Q: The target is a SnoaL-like domain-containing protein from Nocardioides: MPRLPPVDRLDLDDLVHRYAVLVDQRAFTAVGELFTPDAELVLPDPPTSLRPTVEVRGRDAVIGALGRLTGFAATFHAVVGRVADADPGDPDRATGRVACEAHHVSVDEDGRARDLTWYLHYDDAYARIDDRWLIARRALSVDVIATGPVRKVRADG

The starting binder is a nanobody, numbered sequentially: EVQLQASGGGLVQPGGSLRLSCAASGILSKYFAMSWYRQAPGKQREVVATIFPLSITDYQDSVEGRFTISRDMAKNTVYLQMNSLKPEDTAVYFCNARLNSNPKISYWGQGTQVTVSS

This is the structural model for those sequences.
């Protein structure tokens, strides 16, 4: 696999981690700026499919889809691995694969909190536009769904 | 305000299937978690299955692999497909819609009886 220049690898690493940080901060407009204007986000459809099957196209639609995460009390996207590779025919394009634990905390009517964790991979296509690396396509595959109890959730007020 | 109406219960033999429906009289928010609960005689009400935003799902251990929760936003309806039914699945089944944010906003539907008898 061809290697990206070191600066591009650093910029793509920042892009991947910035997505996770901003989503969990609920900064969805800023998350949208990490995507190309015509970008695709392809989501799984559990329980029907753990593979990427639900297409979301365009920056505004991506913002709207990710905004649904406000239905959880909290989310936490832990990026646990990332690789990126150059496109051999285009220096302004790259691909990546990202391993992530996506935690979704819910609270029931009795105040009991649970963590619904997706162990997932992103298959990414990146494009450099105006000297900035952006996500052109992100396809999400869920490998494992785990659940567990949560003892406490910080109240932000 | 959302009003929920559960239906589809009935009498079925062990190994059979039923499909429960929970119709809403308002627009279900894409931010709502939707749950099925059940209550058997003399027992506490327990959660059976939940579907969260982005179709994230959670199941009680005893029903995982046999029951499937799904949501049709166009029909404003949540379903519980119940396969391989057992006598211990006998209960009144209730649907619930809630927001996990503060304040707690929660709506309950009327129950529907499921009876699994040999």
């Amino acid at each position: 696999m061809p290697r990206l220049p070191p600066v591009d690898r650093l910029d793509l690493d920042d892009l991947v981690h910035r997505y996770a940080v901003l989503v969990d901060q609920r900064a969805f407009t800023a998350v949208g700026e990490l995507f190309t204007p015509d970008a695709e986000l392809v989501l799984p459809d559990p329980p029907t499919s753990l593979r990427p099957t639900v297409e979301v196209r365009g920056r505004d639609a991506v913002i709207g889809a990710l905004g649904r995460l406000t239905g959880f009390a909290a989310t936490f996207h832990a990026v646990v691995g990332r690789v990126a590779d150059a496109d051999p025919g285009d220096p302004d394009r790259a691909t990546g694969r990202v391993a992530c634990e996506a935690h979704h905390v819910s609270v029931d009517e009795d105040g009991r909190a649970r963590d619904l964790t997706w162990y997932l991979h992103y298959d990414d296509a990146y494009a450099r536009i105006d000297d900035r690396w952006l996500i052109a396509r992100r396809a999400l595959s869920v490998d494992v769904i785990a659940t567990g109890p949560v003892r406490k959730v910080r109240a932000d007020g | 305000e959302v009003q929920l109406q559960a239906s589809g219960g009935g009498l079925v033999q062990p190994g059979g299937s039923l499909r429960l429906s929970c119709a809403a009289s308002g627009i279900l928010s894409k931010y709502f978690a939707m749950s099925w609960y059940r209550q058997a005689p003399g027992k506490q009400r327990e959660v059976v299955a939940t579907i969260f935003p982005l179709s994230i799902t959670d199941y009680q251990d005893s029903v995982e692999g046999r029951f499937t929760i799904s949501r049709d936003m166009a029909k404003n309806t949540v379903y519980l497909q119940m396969n391989s039914l057992k006598p211990e699945d006998t209960a009144v089944y209730f649907c619930n819609a809630r927001l996990n944010s503060n304040p707690k906003i929660s709506y309950w539907g009327q129950g529907t009886q499921v009876t699994v008898s040999s």

A: Every structure and binding effect here is a model prediction, and experiments might show otherwise.

Q: Binder Leu54, in CDR2, rests against target Arg68 and Leu69. Should the Leu54→Asp candidate bind worse than the parent sequence?

A: Yes, it is predicted to bind worse, with no reliable binding geometry. Burying a charge beside Leu69 probably costs more than pairing with Arg68 could repay.

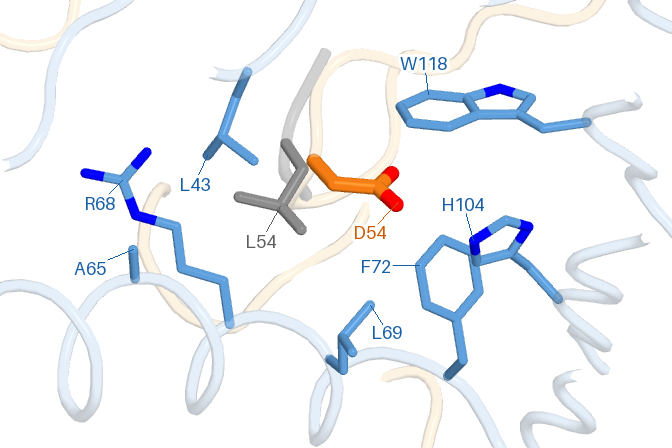
Leu54→Asp near target Arg68 and Leu69, with the old side chain gray, the new one orange and target residues blue. Dashes in these pictures mark polar contacts in a single prediction; the text follows the consensus of the predictions, so the two can differ.

Q: Binder Phe52, Pro53 and Ile56 surround target Phe72, while Thr57 grazes target Leu116. Is it true that Phe52→Leu, Pro53→Arg, Ile56→Met and Thr57→Ser together weaken binding?

A: Yes, according to the prediction. The docking is uncertain, and no single replacement can be blamed.

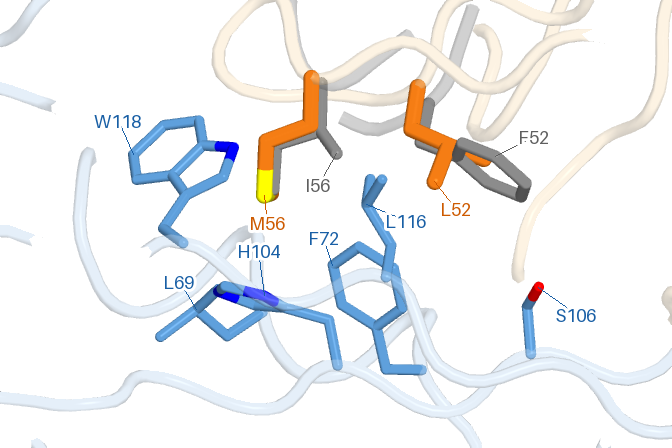
Ile56→Met and Phe52→Leu near target Phe72, Leu116 and Trp118.

Q: Binder Phe52 meets target Phe72, Ser106 and Leu116, and binder Ser55 hydrogen-bonds to target Asp45. Will Phe52→Leu with Ser55→Asn engage the target more strongly?

A: No, less strongly, the model suggests. It finds no dependable arrangement; leucine may cover less of the patch than the ring does.

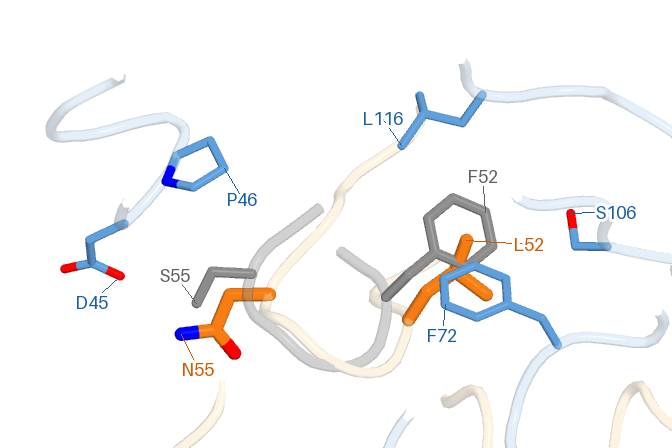
Phe52→Leu and Ser55→Asn near target Phe72 and Asp45.

Q: How do Phe52→Arg, Pro53→Thr, Ser55→Asn and Arg98→Ile change affinity? The first three positions contact target Phe72, Arg68 and Asp45 respectively; the last brushes target Val107 and Asp108.

A: They lower predicted affinity and leave the placement unresolved. Arginine may be a poor partner for the nonpolar surface around Phe72.

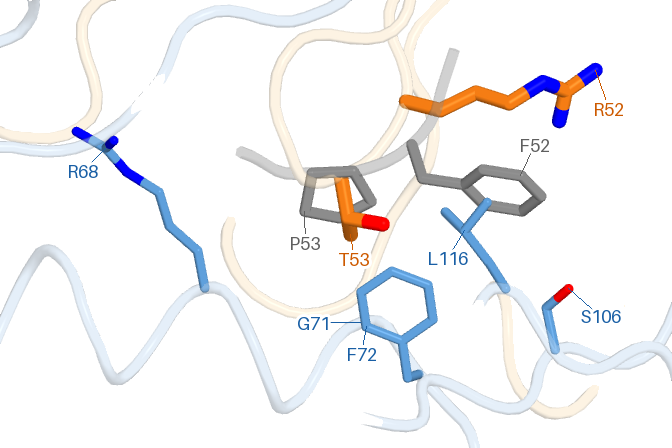
Pro53→Thr and Phe52→Arg near target Arg68 and Phe72.

Q: Should I expect Phe52→Glu alone, at the contact with target Phe72 and Leu116, to boost binding?

A: No, expect a decline. No trustworthy complex emerges, plausibly because a carboxylate sheds water to sit against hydrophobic groups and gains little in return.

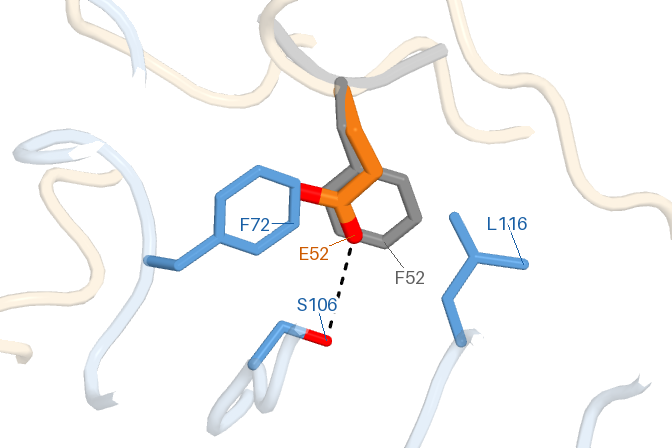
Phe52→Glu beside target Phe72, Ser106 and Leu116.

Q: Binder Lys30 and Tyr31 lie against target Arg68, Ser55 bonds to target Asp45, and Asn100 touches target Ser106. Should Lys30→Tyr, Tyr31→Asp, Ser55→Tyr and Asn100→Ile make binding worse?

A: Yes, worse is the prediction, despite removing a positive charge near Arg68. Without a credible docking, the cause stays open.

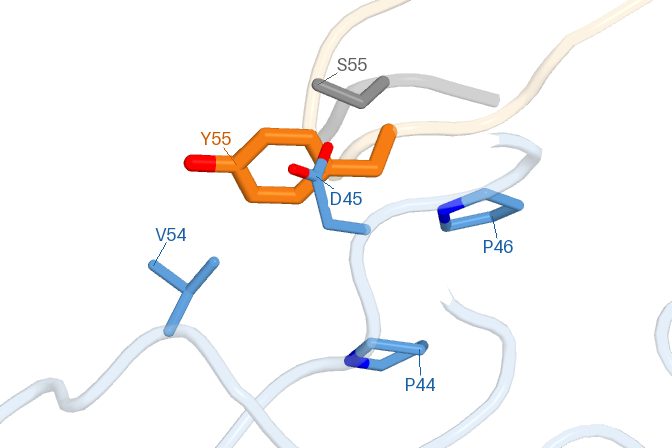
Ser55→Tyr near target Pro44, Asp45 and Pro46.

Q: Binder Ile56 nestles among target Phe72, His104, Leu116 and Trp118. Binder Asp58 pairs with target Arg114, Asn100 touches target Ser106, and the binder's own Ser106 bonds to target Glu109. Is binding poorer with Ile56→Tyr, Asp58→Glu, Asn100→Tyr and Ser106→Lys?

A: Yes, poorer in the model, which cannot place the binder firmly. Tyrosine might crowd the site at 56, though several contacts change at once.

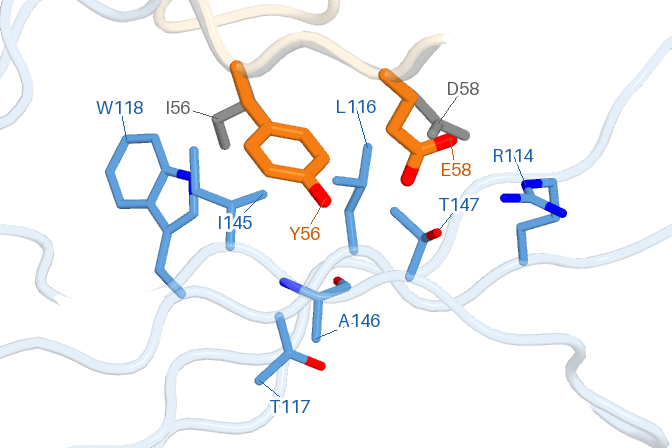
Ile56→Tyr and Asp58→Glu, overlaid on the parent's pose, near target Trp118, Leu116 and Arg114.

Q: Will Leu54→Asp, Ser55→Lys, Ile56→Ala and Tyr59→Met strengthen engagement? The old residues meet target Leu69, Asp45, Trp118 and, faintly, Pro47, respectively.

A: No, the computed binding is weaker and the orientation unclear. Asp54 is already unfavorable alone, and alanine probably removes further hydrophobic contact.

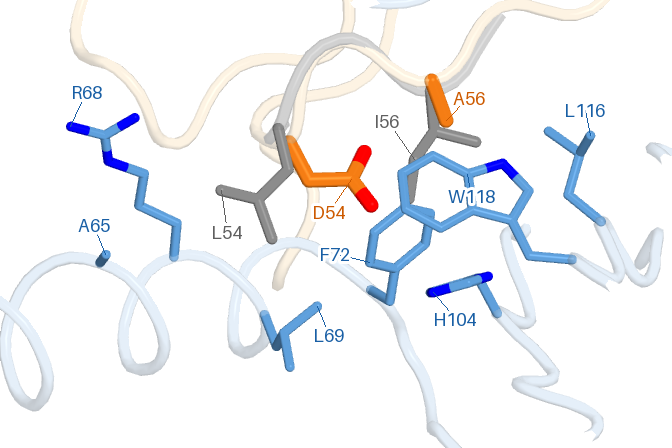
Leu54→Asp and Ile56→Ala, overlaid on the parent's pose, near target Leu69 and Trp118.

Q: How do Phe52→Asn and Leu54→Asp, facing target Phe72 and Leu69 respectively, change affinity?

A: They probably lower it. The modelled complex is unreliable, as might follow from making two hydrophobic contacts polar.

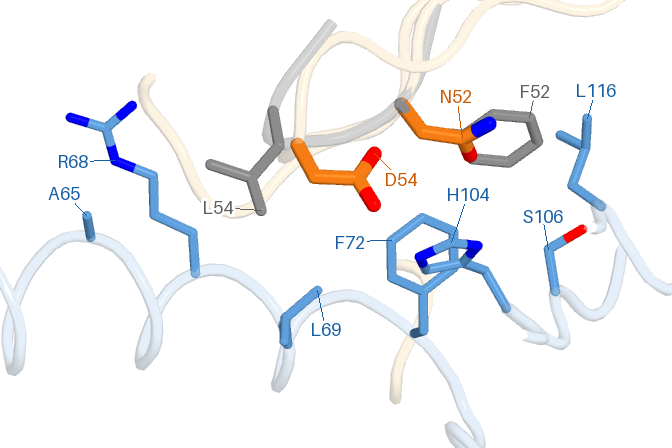
Leu54→Asp and Phe52→Asn, overlaid on the parent's pose, near target Leu69 and Phe72.

Q: Binder Phe52 and Ile56 both touch target Phe72 and Leu116. Should I expect a boost from Phe52→His with Ile56→Val?

A: No, a decline is predicted, with no settled pose. Both new side chains are smaller and histidine is more polar, so they may cover the patch less well.

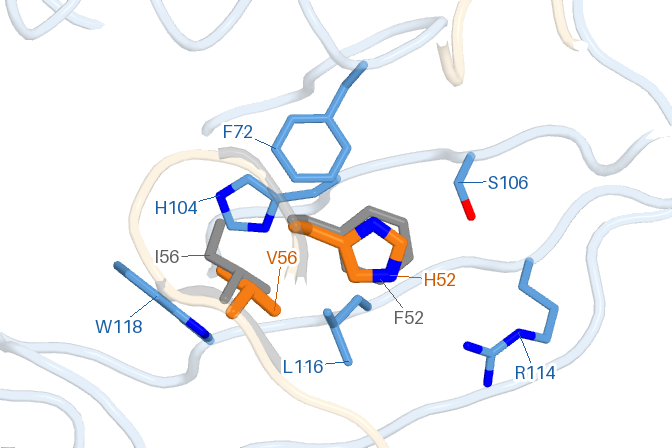
Ile56→Val and Phe52→His near target Phe72 and Leu116.

Q: Binder Ser55 bonds to target Asp45, Ile56 contacts target Trp118, Thr57 skims target Pro46 and Pro47, and Lys104 has no lasting partner. Should Ser55→Trp, Ile56→Trp, Thr57→Arg and Lys104→His bind worse?

A: Yes, the candidate is expected to fall below the parent sequence. Its docking is doubtful; two adjacent tryptophans may be too bulky here.

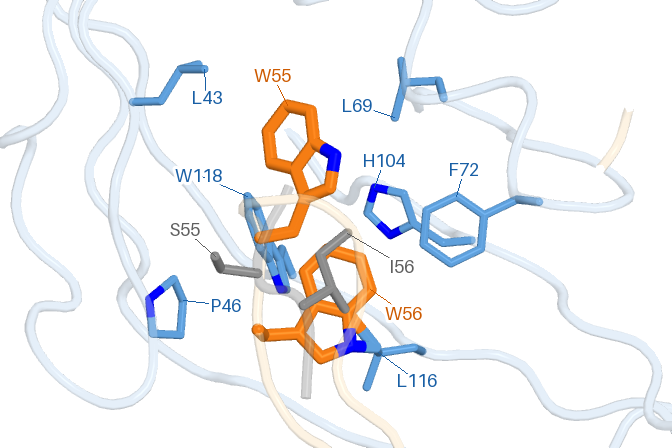
Ile56→Trp and Ser55→Trp near target Pro46, Phe72 and Trp118.

Q: Binder Leu54 touches target Arg68 and Leu69, and Ile56 touches target Phe72, His104, Leu116 and Trp118. Is binding poorer with Leu54→Trp and Ile56→Met?

A: No, it is predicted to be far stronger, and this becomes the parent sequence. Trp54 keeps leucine's contacts, reaches target Leu43, Ala65, Leu66 and Trp118, and hydrogen-bonds to Ala65's backbone. Met56 retains isoleucine's partners, and binder Arg45 gains a salt bridge with target Asp110. The indole probably fills a hydrophobic pocket more fully, although neither replacement is tested alone.

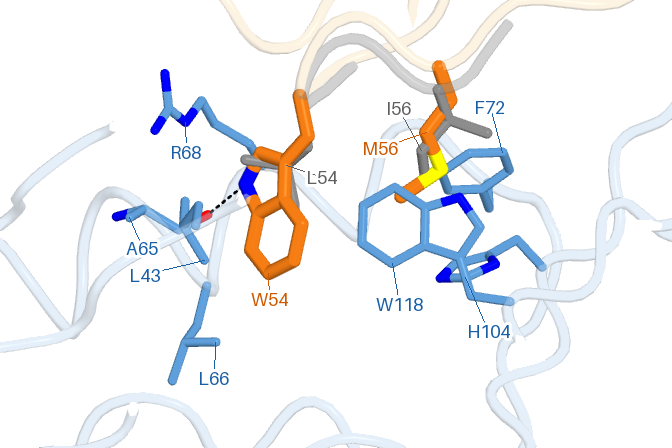
Leu54→Trp and Ile56→Met among target Leu43, Ala65, Phe72 and Trp118.

Q: Binder Tyr31 and Pro53 lean on target Arg68, Phe52 meets target Phe72, and Asn102 makes no steady contact. Will Tyr31→Met, Phe52→Tyr, Pro53→Tyr and Asn102→Tyr tighten binding?

A: No, predicted binding is far weaker, and the pose becomes uncertain. Extra bulk at 52 and 53 could disturb the loop, but no contacts confirm that.

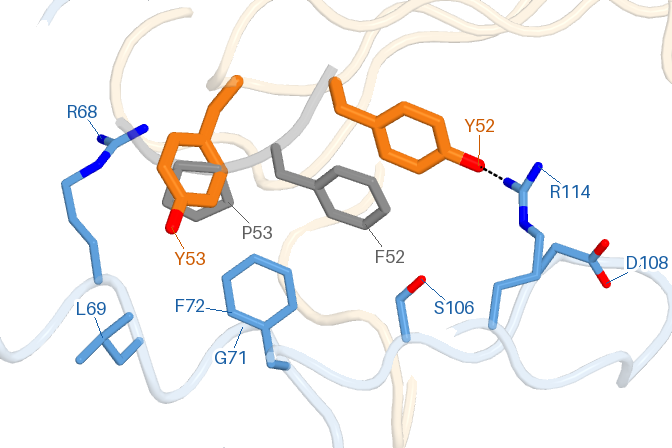
Phe52→Tyr and Pro53→Tyr near target Arg68 and Phe72.

Q: How do Tyr31→Phe, Pro53→Leu, Thr57→Ile and Arg98→Lys change affinity? The first two old residues touch target Arg68, Thr57 grazes target Leu116, and Arg98 now rests on target Glu109.

A: They raise predicted affinity greatly, and all four pass into the parent sequence. Lys98 forms a salt bridge with Glu109 and Leu53 adds target Phe72, while Phe31 and Ile57 make only light contact. Binder Phe32 now meets target Gly71 and Phe72, and binder Lys30 leaves the like-charged Arg68, though Trp54 loses its hydrogen bond. Better charge pairing may contribute, but the credit cannot be divided.

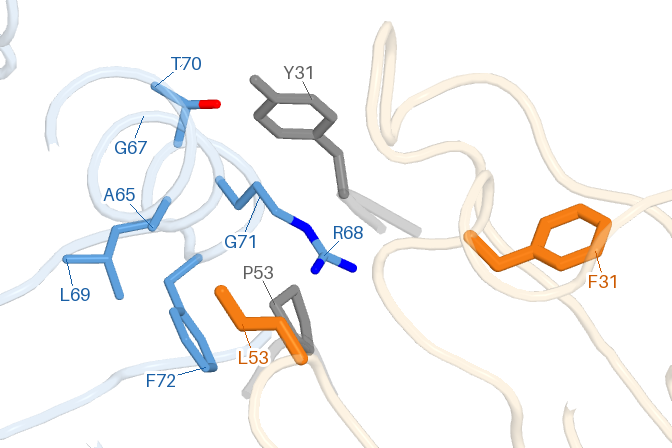
Pro53→Leu and Tyr31→Phe near target Arg68, Gly71 and Phe72.

Q: Binder Phe32 and Met56 flank target Phe72, Ser55 bonds to target Asp45, and Asn96 bonds to target Glu109. Should I expect a boost from Phe32→Leu, Ser55→Met, Met56→Phe and Asn96→Gln?

A: No, expect a steep decline. Leu32 and Gln96 keep their partners, but Met55 takes over Met56's site, and Phe56 shifts toward target Ile145 and Thr147. Trp54 loses target Leu43 and Ala65, suggesting that the loop has slipped out of register.

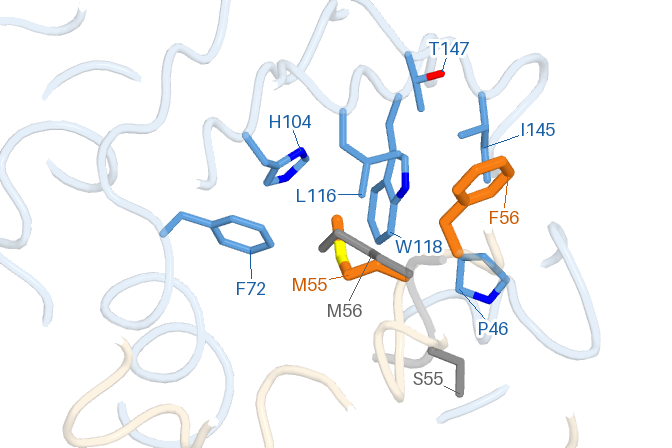
Met56→Phe and Ser55→Met near target Phe72, Trp118 and Ile145.

Q: Should Ser55→Met with Asn96→Ser, at those hydrogen bonds to target Asp45 and Glu109, bind worse than the parent sequence?

A: Yes, it is modelled as worse. Met55 lies against target Pro46 and Pro47 without bonding to Asp45, and Ser96 makes no stable contact. The two lost hydrogen bonds are the likely cost.

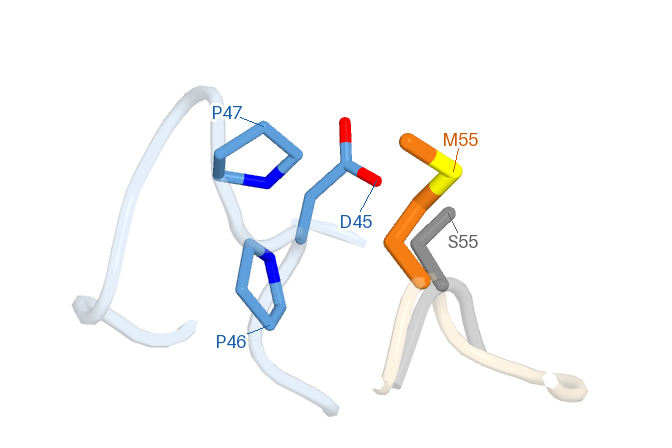
Ser55→Met beside target Asp45, Pro46 and Pro47.

Q: Binder Leu53 contacts target Arg68 and Phe72. Is it true that Leu53→Pro, restoring the starting residue, weakens binding?

A: No, the prediction is stronger binding, and proline joins the parent sequence. Pro53 touches only Arg68, but Trp54 regains its hydrogen bond to the target's Ala65 backbone. Proline's rigidity may position its neighbor, and the earlier gain probably came despite Leu53.

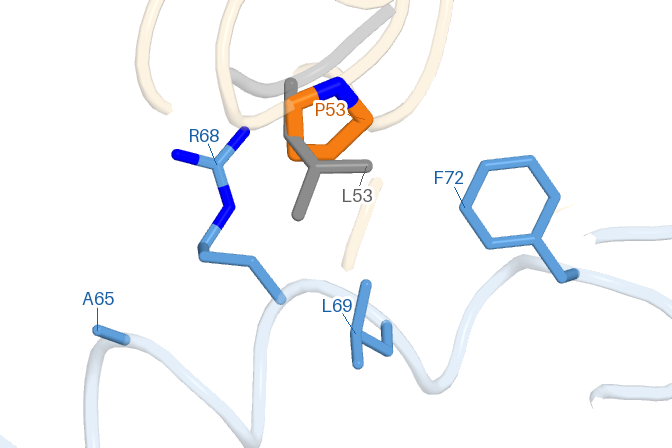
Leu53→Pro near target Ala65, Arg68 and Phe72.

Q: Binder Ser29 brushes target Arg68, while Asp58 forms a salt bridge with target Arg114 and a hydrogen bond with target Thr147. Will Ser29→Arg and Asp58→Ile engage the target more strongly?

A: No, less strongly, by prediction. Arg29 brings positive charge near Arg68, and Ile58 touches target Arg114 and Leu116 but loses both polar bonds. Binder Asn96 also loses its bond to target Glu109. Either replacement could be responsible.

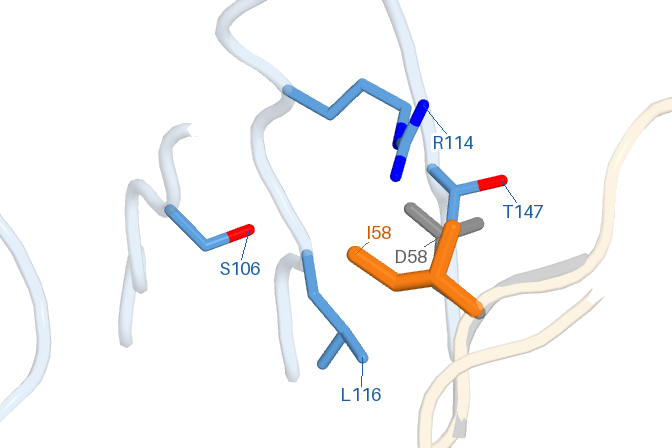
Asp58→Ile near target Arg114, Leu116 and Thr147.

Q: Which design is best overall?

A: It carries Tyr31→Phe, Leu54→Trp, Ile56→Met, Thr57→Ile and Arg98→Lys, and is predicted to bind far better than the start, with a confidently modelled interface: EVQLQASGGGLVQPGGSLRLSCAASGILSKFFAMSWYRQAPGKQREVVATIFPWSMIDYQDSVEGRFTISRDMAKNTVYLQMNSLKPEDTAVYFCNAKLNSNPKISYWGQGTQVTVSS

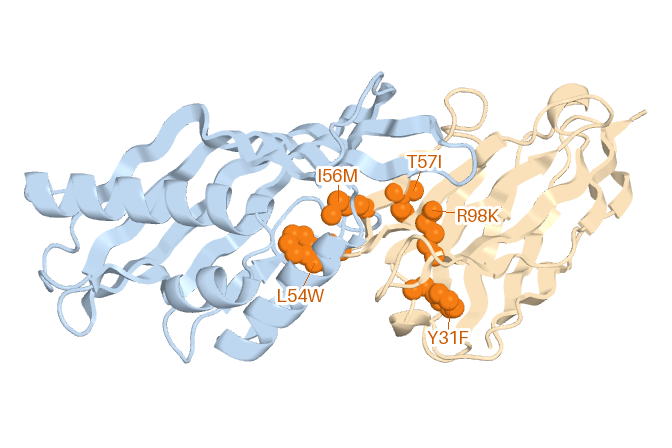
The final complex, target pale blue and binder pale orange, with side chains that differ from the start as orange spheres.

Q: What does this target want from a binder?

A: The predictions favor a hydrophobic CDR2. Binder Trp54 fills the pocket formed by target Leu43, Ala65, Leu66, Leu69 and Trp118, apparently helped by a rigid Pro53. Binder Phe32, Phe52 and a flexible Met56 gather around target Phe72.

Around that core, they favor matched polar partners: a small hydrogen-bonding Ser55 for target Asp45, an acidic Asp58 for target Arg114 and Thr147, Asn96 and a basic Lys98 for target Glu109, and Arg45 for target Asp110.

They most clearly disfavor acidic residues at binder 52 and 54. Other replacements of Phe52, aromatics at 56, larger residues at 55, loss of Asp58's charge and added positive charge near target Arg68 also look worth avoiding, though that evidence comes only from combined replacements.